# A minibinder along a strand of folylpolyglutamate synthase

Let's begin with a phenylalanine, third from the end of our target's chain, which offers a binder an aromatic ring on a loop. The target is the bifunctional folylpolyglutamate synthase/dihydrofolate synthase of Candidatus Methanofastidiosa, or possibly one domain of it.

Here is the target: MLLVGISSDKDLKGILKEFSKISKKIVLTTLPPRCANINTLEDIAKKYFEEIYSFEDPLEAYDFSMSNLYKDEILLLTGSIYVAGYILKGKGLFDS

And here is our starting minibinder, 63 residues long: MIRIFRVRSIEEMIELVKLLKKNNKGRNLVAIIVIPDPDEDGYFEELAKEIGRVKEYSLEDLL

Backbone model:
Amino acid sequence: MLLVGISSDKDLKGILKEFSKISKKIVLTTLPPRCANINTLEDIAKKYFEEIYSFEDPLEAYDFSMSNLYKDEILLLTGSIYVAGYILKGKGLFDS
Amino acid sequence: MIRIFRVRSIEEMIELVKLLKKNNKGRNLVAIIVIPDPDEDGYFEELAKEIGRVKEYSLEDLL
């Protein structure tokens, strides 16, 4: 399962296409002002992914991802470092 | 468990994911994968300082 927000200055289509090689299930989020809005990401992701979920709030996106993660499934949090940082701080997540 | 990995490209990310799937049987993993960008240089280091407990892993750690 991918959890992804992407900065609006990046190659959104190229990045999402490459990410679709890793997983067909993606959770999209955003973080203003740097990240592309959800509608833009969804329109592109529909071309490459089979399961798409979207949340405006990265903390809600993370909670959804963890609640829907199958046994043995890996959550791949990537794309924008700003989204990753927001989730780490907001959830108090540390290396275990 | 949560692990942070720094890779240099999406290609390295794909290889990392293959190794993680082989090595992570029977449990969930949150893999935070950082691909450096010149415009974002230093943000990860500032974040690590702020939260106080960031451990970074490499592709070689799984080989």
């Amino acid at each position: 399962m991918l959890l992804v927000g992407i900065s609006s200055d990046k190659d959104l289509k190229g990045i999402l296409k490459e990410f679709s090689k890793i997983s067909k299930k993606i959770v999209l989020t955003t973080l203003p002002p740097r990240c592309a809005n959800i509608n833009t990401l969804e329109d592109i992701a529909k071309k490459y992914f089979e399961e798409i979920y979207s949340f405006e709030d990265p903390l809600e996106a993370y909670d959804f991802s963890m609640s829907n993660l199958y046994k043995d499934e890996i959550l791949l949090l990537t794309g924008s470092i700003y989204v990753a940082g927001y989730i780490l701080k907001g959830k108090g997540l540390f290396d275990s | 468990m949560i692990r942070i990995f720094r890779v240099r490209s999406i290609e390295e990310m794909i290889e990392l994911v293959k190794l993680l799937k082989k090595n992570n049987k029977g449990r969930n993993l949150v893999a935070i994968i950082v691909i450096p960008d010149p415009d974002e240089d230093g943000y990860f280091e500032e974040l690590a300082k702020e939260i106080g407990r960031v451990k970074e892993y490499s592709l070689e750690d799984l080989l």

Every structure and binding outcome you'll meet comes from computation, and none from measurement.

The binder's second strand pairs with the target strand at L75 and L77. Its first helix lies against target F19 and I22, and its second reaches from target I81 to that phenylalanine, F94. A script picks the mutations, always in the binder, and we compare each variant with its parent, the best design so far.

## L29F, A31P, E40D and L47V

On the pairing strand, L29 touches target I74 and hydrogen-bonds to L75, while A31 bonds to L75 and L77. In the second helix, E40 meets target I81 and Y82, and L47 meets G85.

Under these mutations, predicted affinity goes down. The model cannot place this variant reliably, so we have no new contacts to read. Proline is my suspect, since it lacks the backbone NH used in strand pairing.

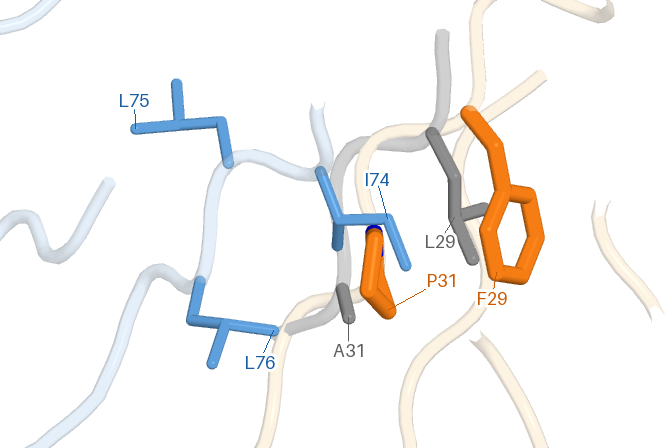
A31P and L29F beside target I74, L75 and L76, with old side chains gray, new ones orange and target residues blue. These views use one predicted model apiece and draw its polar contacts as dashes; the description keeps to bonds found in a majority of the models.

## M1T, R3I, N28E and L29S

In the first strand, M1 has no lasting partner and R3 hydrogen-bonds to target S96. Loop residue N28 touches target L69 and bonds to the backbone of Y70 and E73. L29 rests on target I74.

When you put these into the binder, modelled affinity falls. I3 and E28 lose those hydrogen bonds, and S29 keeps its backbone pairing but gives up target I74. A looser hold where the loop enters the strand may be the cost.

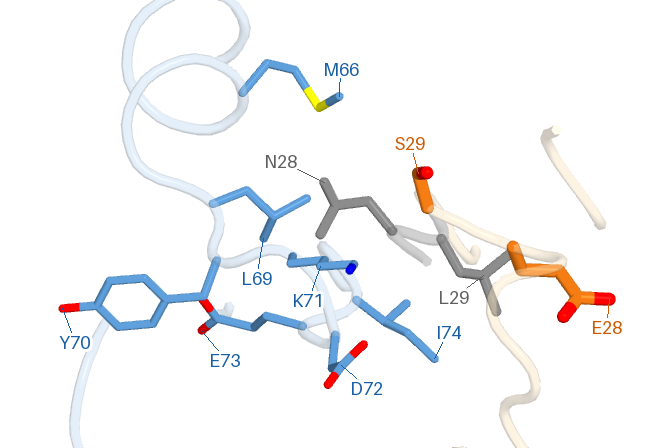
L29S and N28E with the target stretch from L69 to I74.

## I14F, E50G, I51L and V54D

I14, in the first helix, touches target I22. In the second, E50 forms a salt bridge with target K89, and I51 touches F94. Loop residue V54 has no regular partner.

For this variant, predicted binding is higher, and it becomes the parent. F14 spreads over target E18, F19 and I22, L51 reaches both L88 and F94, and G50 makes a backbone hydrogen bond with D95. D54 stays free. Broader hydrophobic coverage plausibly outweighs the lost salt bridge.

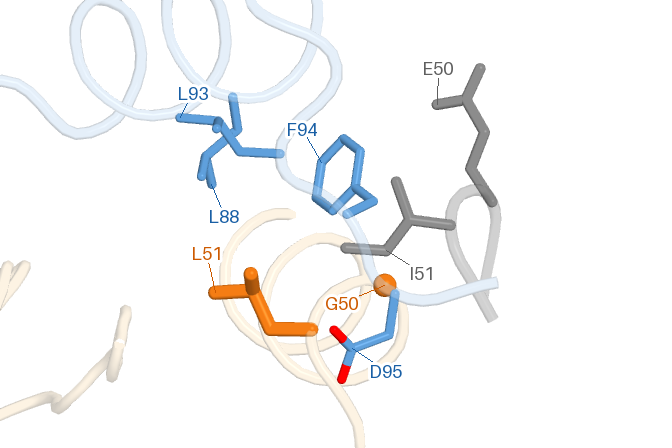
I51L and E50G near target L88, F94 and D95, with the old binder laid onto the new pose.

## I10N and D37Y

I10, in the first helix, touches target I15 and E18. Loop residue D37 forms a salt bridge with target K10, though it also sits near the like-charged D9.

Should the binder carry this pair, its computed affinity will fall. N10 only grazes target I15, and Y37 leans on target K10 without the charge pairing. Either loss could outweigh the relief from repulsion.

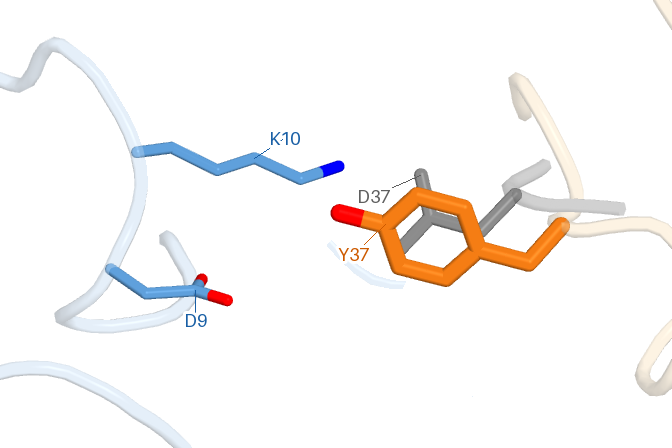
D37Y beside target D9 and K10.

## M13W and K21Y

Both sit in the first helix, where M13 touches target F19 and T78, and the binder's K21 lies against target I74.

Under these mutations, predicted affinity goes up, and we carry both forward. W13 covers target L2, F19, I22 and T78, and hydrogen-bonds to T78. Y21 meets target I74 and L76. The rings probably fill this largely nonpolar space between the target's helix and strands, though we can't divide the credit.

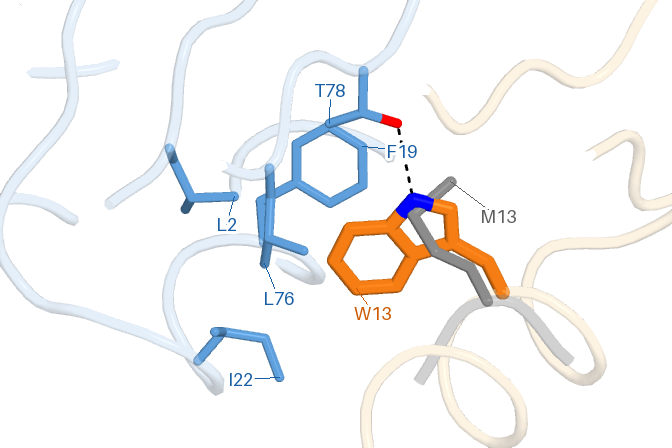
M13W among target L2, F19, I22, L76 and T78.

## W13M, N28V, V30E and L47M

W13 has the contacts we just met, and N28 still holds the target loop. Strand residue V30 touches target M66 and L75, while L47 now covers target I81, G85, L88 and F94.

When you make these changes, expected affinity falls sharply. M13 keeps only target F19, V28 shifts to K71, and M47 trades G85 for A84. E30 hydrogen-bonds to target Y62 but leaves L75. Losing the indole and putting a charge on a nonpolar patch are both likely costs.

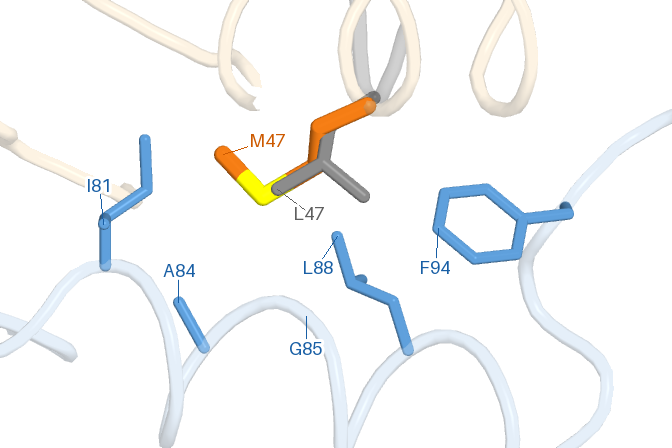
L47M with target I81, A84, G85, L88 and F94.

## I10M, N28R, V34L and R53Q

I10 now touches only target E18, and N28 contacts target L69, Y70 and E73. V34, on the pairing strand, meets target I81. Loop residue R53 has no stable contact.

For this set, modelled binding is higher, so we have a new parent. M10 adds target F19, and L34 adds A84. R28 lies along target L69, bonds to its backbone, and pairs backbone to backbone with K71. Q53 stays free, while binder L29 gains a backbone bond to target E73. Several small gains seem to add up.

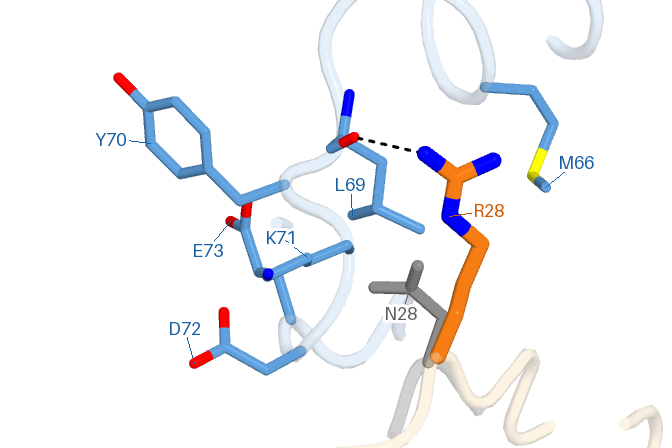
N28R beside target M66 and residues L69 to E73.

## Y21R and L51V

Y21 rests on target I74, and L51 spans target L88 and F94.

Should the binder carry these mutations, its predicted affinity will fall. R21 leaves target I74 for a hydrogen bond to the backbone of I22, and the shorter V51 no longer reaches F94. Apparently the polar contact doesn't repay the lost packing.

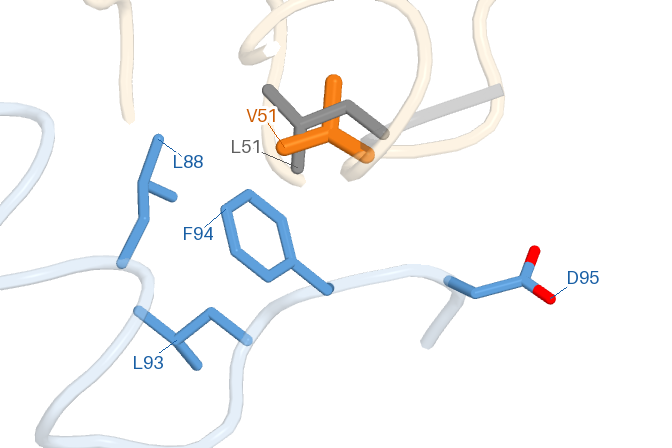
L51V near target L88, L93, F94 and D95.

## V17E, L20A, Y21F and F44I

In the first helix, V17 touches target L76, L20 brushes I74 and L76, and Y21 meets I74. In the second, F44 touches target I81.

Under these mutations, computed affinity goes down steeply. E17 sits among target F19, I22 and L76, and burying a carboxylate there is the likeliest penalty. The others all find nonpolar partners: A20 on target I74, F21 on I22 and L76, and I44 on I81.

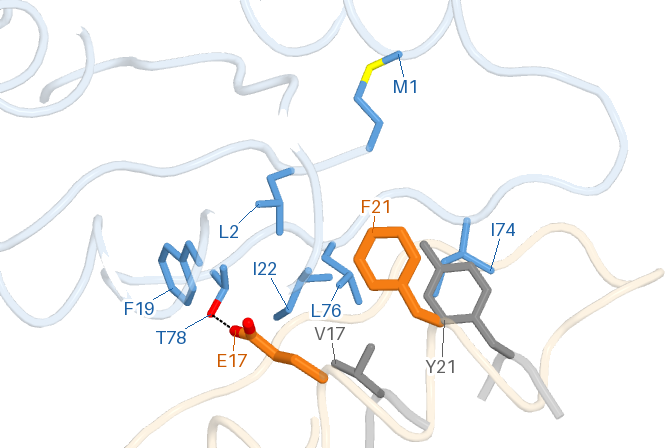
Y21F and V17E with target F19, I22, I74 and L76.

## F14Y, V17D, R28W and I33P

F14 now covers target E18, K21 and I22. V17 touches target L76, R28 holds L69 and K71, and the backbone of I33 bonds to L77 and T78.

When you put these in, predicted affinity falls a long way. Y14 gains hydrogen bonds to target E18, but D17 puts a charge against L76. W28 and P33 make only glancing contact, and binder L29 loses its pairing too. I read this as the shared sheet fraying at both ends.

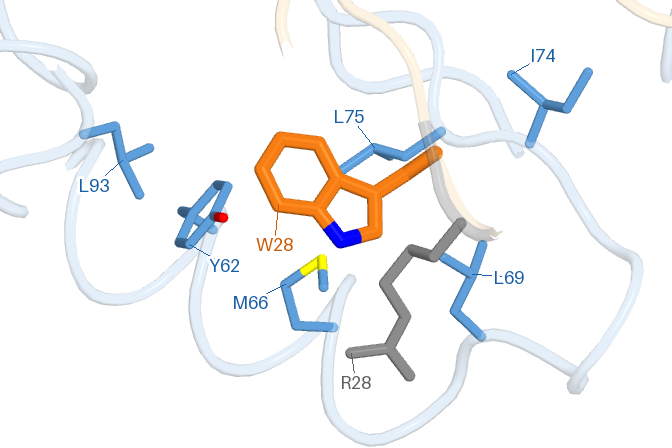
R28W near target M66, L69, I74 and L75, with the old binder laid onto the new pose.

## N24I and L34F

Loop residue N24 touches target I74 and bonds to the backbone of D72. L34 meets target I81 and A84.

For this pair, predicted binding is about steady, and we keep the parent. I24 retains only target I74, and F34 only I81. Binder R28 loses its hydrogen bonds, but Y21 gains one to the backbone of target I74, and binder Y43 reaches target G85. The gains and losses may simply cancel.

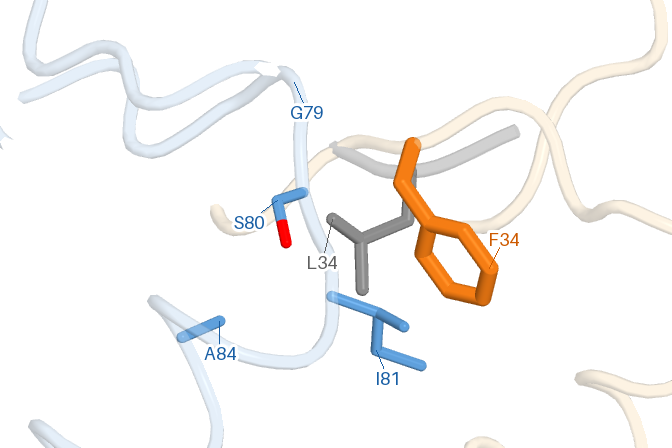
L34F beside target G79, S80, I81 and A84.

## I2M, Y21I, V30Y and A31Y

I2, in the first strand, touches target L93, and Y21 touches I74. V30 meets target M66 and L75, and A31 pairs with L75 and L77.

Should the binder carry these, its modelled affinity will fall heavily. Y30 adds target L69, and Y31 adds L76 while staying paired. But M2 and I21 scarcely reach the target, and binder L29 lets go of target E73 and I74. Perhaps the bulky tyrosines displace their neighbours.

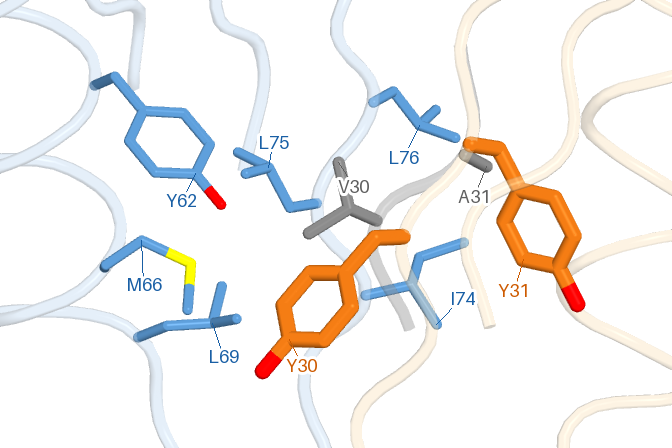
A31Y and V30Y with target M66, L69, L75 and L76.

## R28Y, L29M, I32L and L51N

R28 holds target L69 and K71, and L29 pairs with E73 and L75. Strand residue I32 touches target L77 and L88, and L51 touches L88 and F94.

For this variant, expected binding is much lower. L32 keeps its partners. Y28 rests on target M66 and L69 without hydrogen bonds, M29 loses the pairing, and N51 merely skims the target's tail. The design probably suffers from loosening in both regions at once.

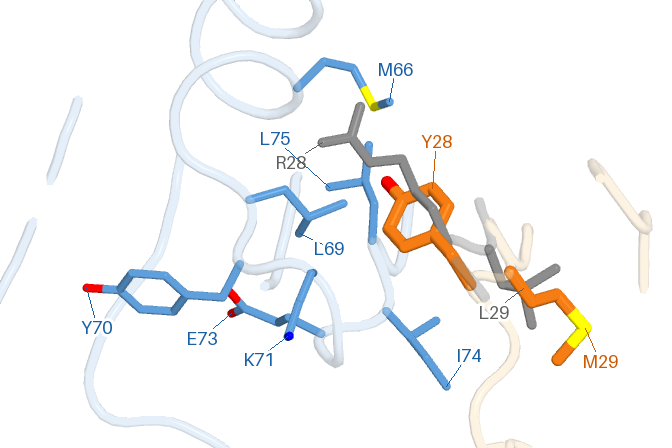
R28Y and L29M near target L69, K71, E73, I74 and L75.

## F14N, Y43W, F44W and L51F

F14 covers target E18, K21 and I22. In the second helix, Y43 touches target I81 and Y82, F44 touches I81, and L51 touches L88 and F94.

Under these mutations, predicted affinity goes far down. N14 just brushes target E18. W44 keeps target I81, but W43 retains only Y82, and F51 only L88. The larger side chains find no extra partners, so they seem unable to offset the ring lost at 14.

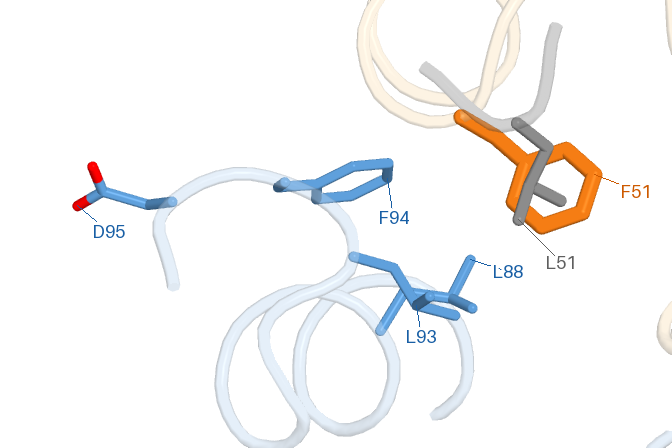
L51F beside target L88, L93, F94 and D95.

## W13F, Y21R, L34E and L63Q

W13 contacts target L2, F19, I22 and T78. Y21 touches target I74, and L34 touches I81 and A84. The terminal L63 has no consistent contact.

When you introduce these, computed affinity falls sharply. F13 loses target L2 and the hydrogen bond to T78, R21 hardly engages, and Q63 stays free. E34 loses target A84, and binder E40 leaves target I81 and Y82. Charges on nonpolar patches likely compound the cost of a smaller ring.

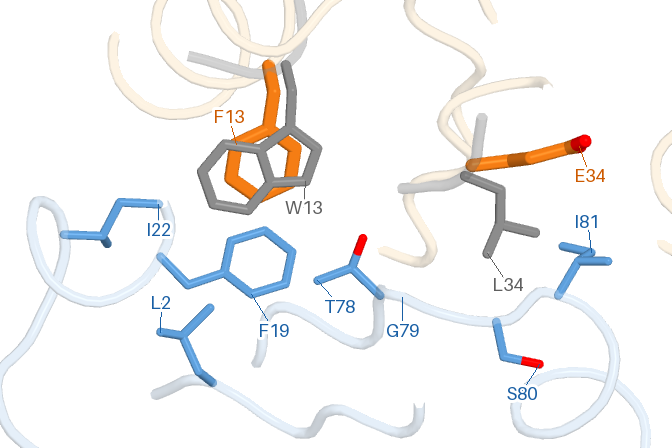
W13F and L34E with target L2, F19, I22, T78 and I81.

## M10I, Y21A, R28K and L47E

M10 touches target E18 and F19, Y21 touches I74, and R28 holds L69 and K71. L47 covers target I81, G85, L88 and F94.

Should the binder carry this set, its predicted affinity will fall steeply. K28 still bonds to target L69, though its backbone bond to K71 goes. I10 disengages, A21 nearly does, and E47 swaps its whole hydrophobic patch for a salt bridge with target K89. Lost packing is the probable cause.

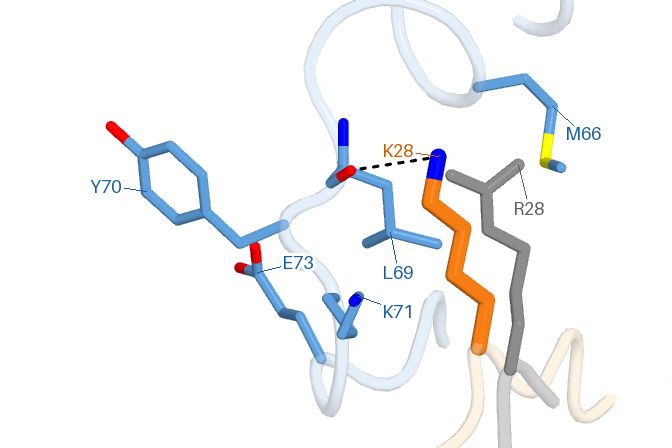
R28K near target L69, Y70 and K71.

## F14I, R28Q, A31S and L34T

F14 lies across target E18, K21 and I22, and R28 holds the target loop. A31 pairs with target L75 and L77, and L34 touches I81 and A84.

For these mutations, modelled binding is far lower. S31 stays paired, and Q28 bonds to the backbone of target L69 and Y70. But I14 only grazes target E18, T34 loses A84, and binder L29 loses its bond to target E73. The smaller side chains at 14 and 34 may leave too much uncovered.

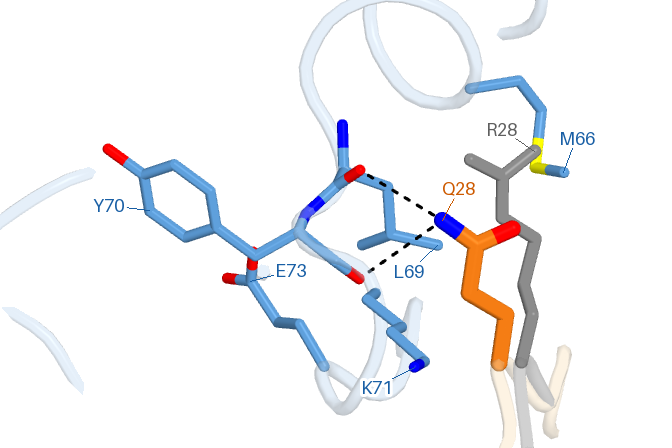
R28Q beside target L69, Y70, K71 and E73.

## I2V, W13F, R27K and L34Q

I2 touches target L93, and W13 sits among L2, F19, I22 and T78. Loop residue R27 skims target K71 to E73, and L34 meets I81 and A84.

Under these mutations, predicted affinity goes down. V2 keeps its partner, and K27 remains peripheral. F13 again loses target L2 and the hydrogen bond to T78, Q34 loses A84, and binder R28 loosens. This fits a preference for tryptophan at 13 and a nonpolar residue at 34, without isolating either.

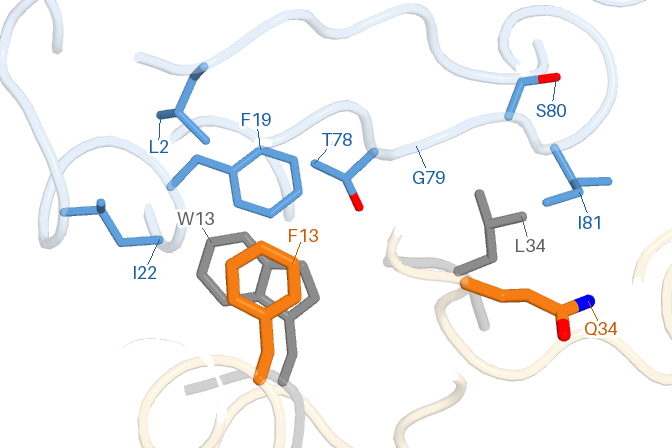
W13F and L34Q with target L2, F19, I22, T78 and I81.

## I10M, M13W, I14F, K21Y, N28R, V34L, E50G, I51L, R53Q and V54D together

These are the mutations we have carried forward. They make the best design overall, predicted to bind far better than the start.

Here is its sequence: MIRIFRVRSMEEWFELVKLLYKNNKGRRLVAIILIPDPDEDGYFEELAKGLGQDKEYSLEDLL

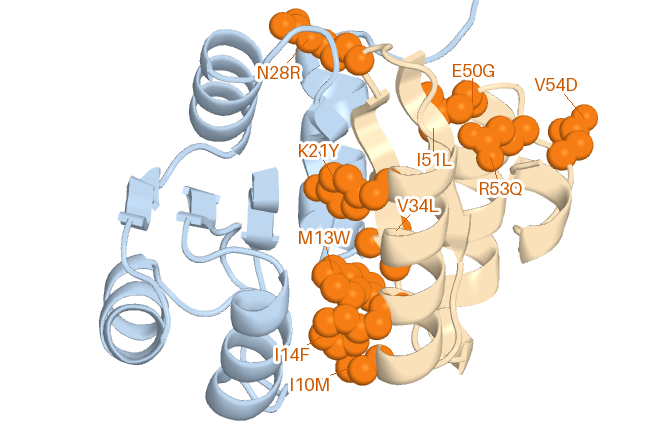
The whole final complex, with the target pale blue, the binder pale orange and side chains that differ from the start as orange spheres.

So what does this target want? The mutations come in groups, so any preference at a single position is an inference. The predictions favor a binder strand, positions 29 to 33, paired along target E73 to T78. Its side chains are small or medium-sized and nonpolar, followed by leucine at 34 for target I81 and A84, where phenylalanine also seems tolerated. Just before the strand, arginine at 28 offers both a long chain and a hydrogen bond to target L69.

In the first helix, they favor tryptophan at 13, which combines broad packing with a hydrogen bond to target T78, supported by methionine at 10, valine at 17 and aromatic rings at 14 and 21. In the second, they favor leucines at 47 and 51, against target L88 and the phenylalanine we started with, F94.

They argue against proline in the pairing strand, tyrosines crowded at 30 and 31, acidic residues at 17, 30, 34 or 47, and smaller side chains at 13 or 14. And they give us little reason to trade good hydrophobic packing for a new hydrogen bond or salt bridge.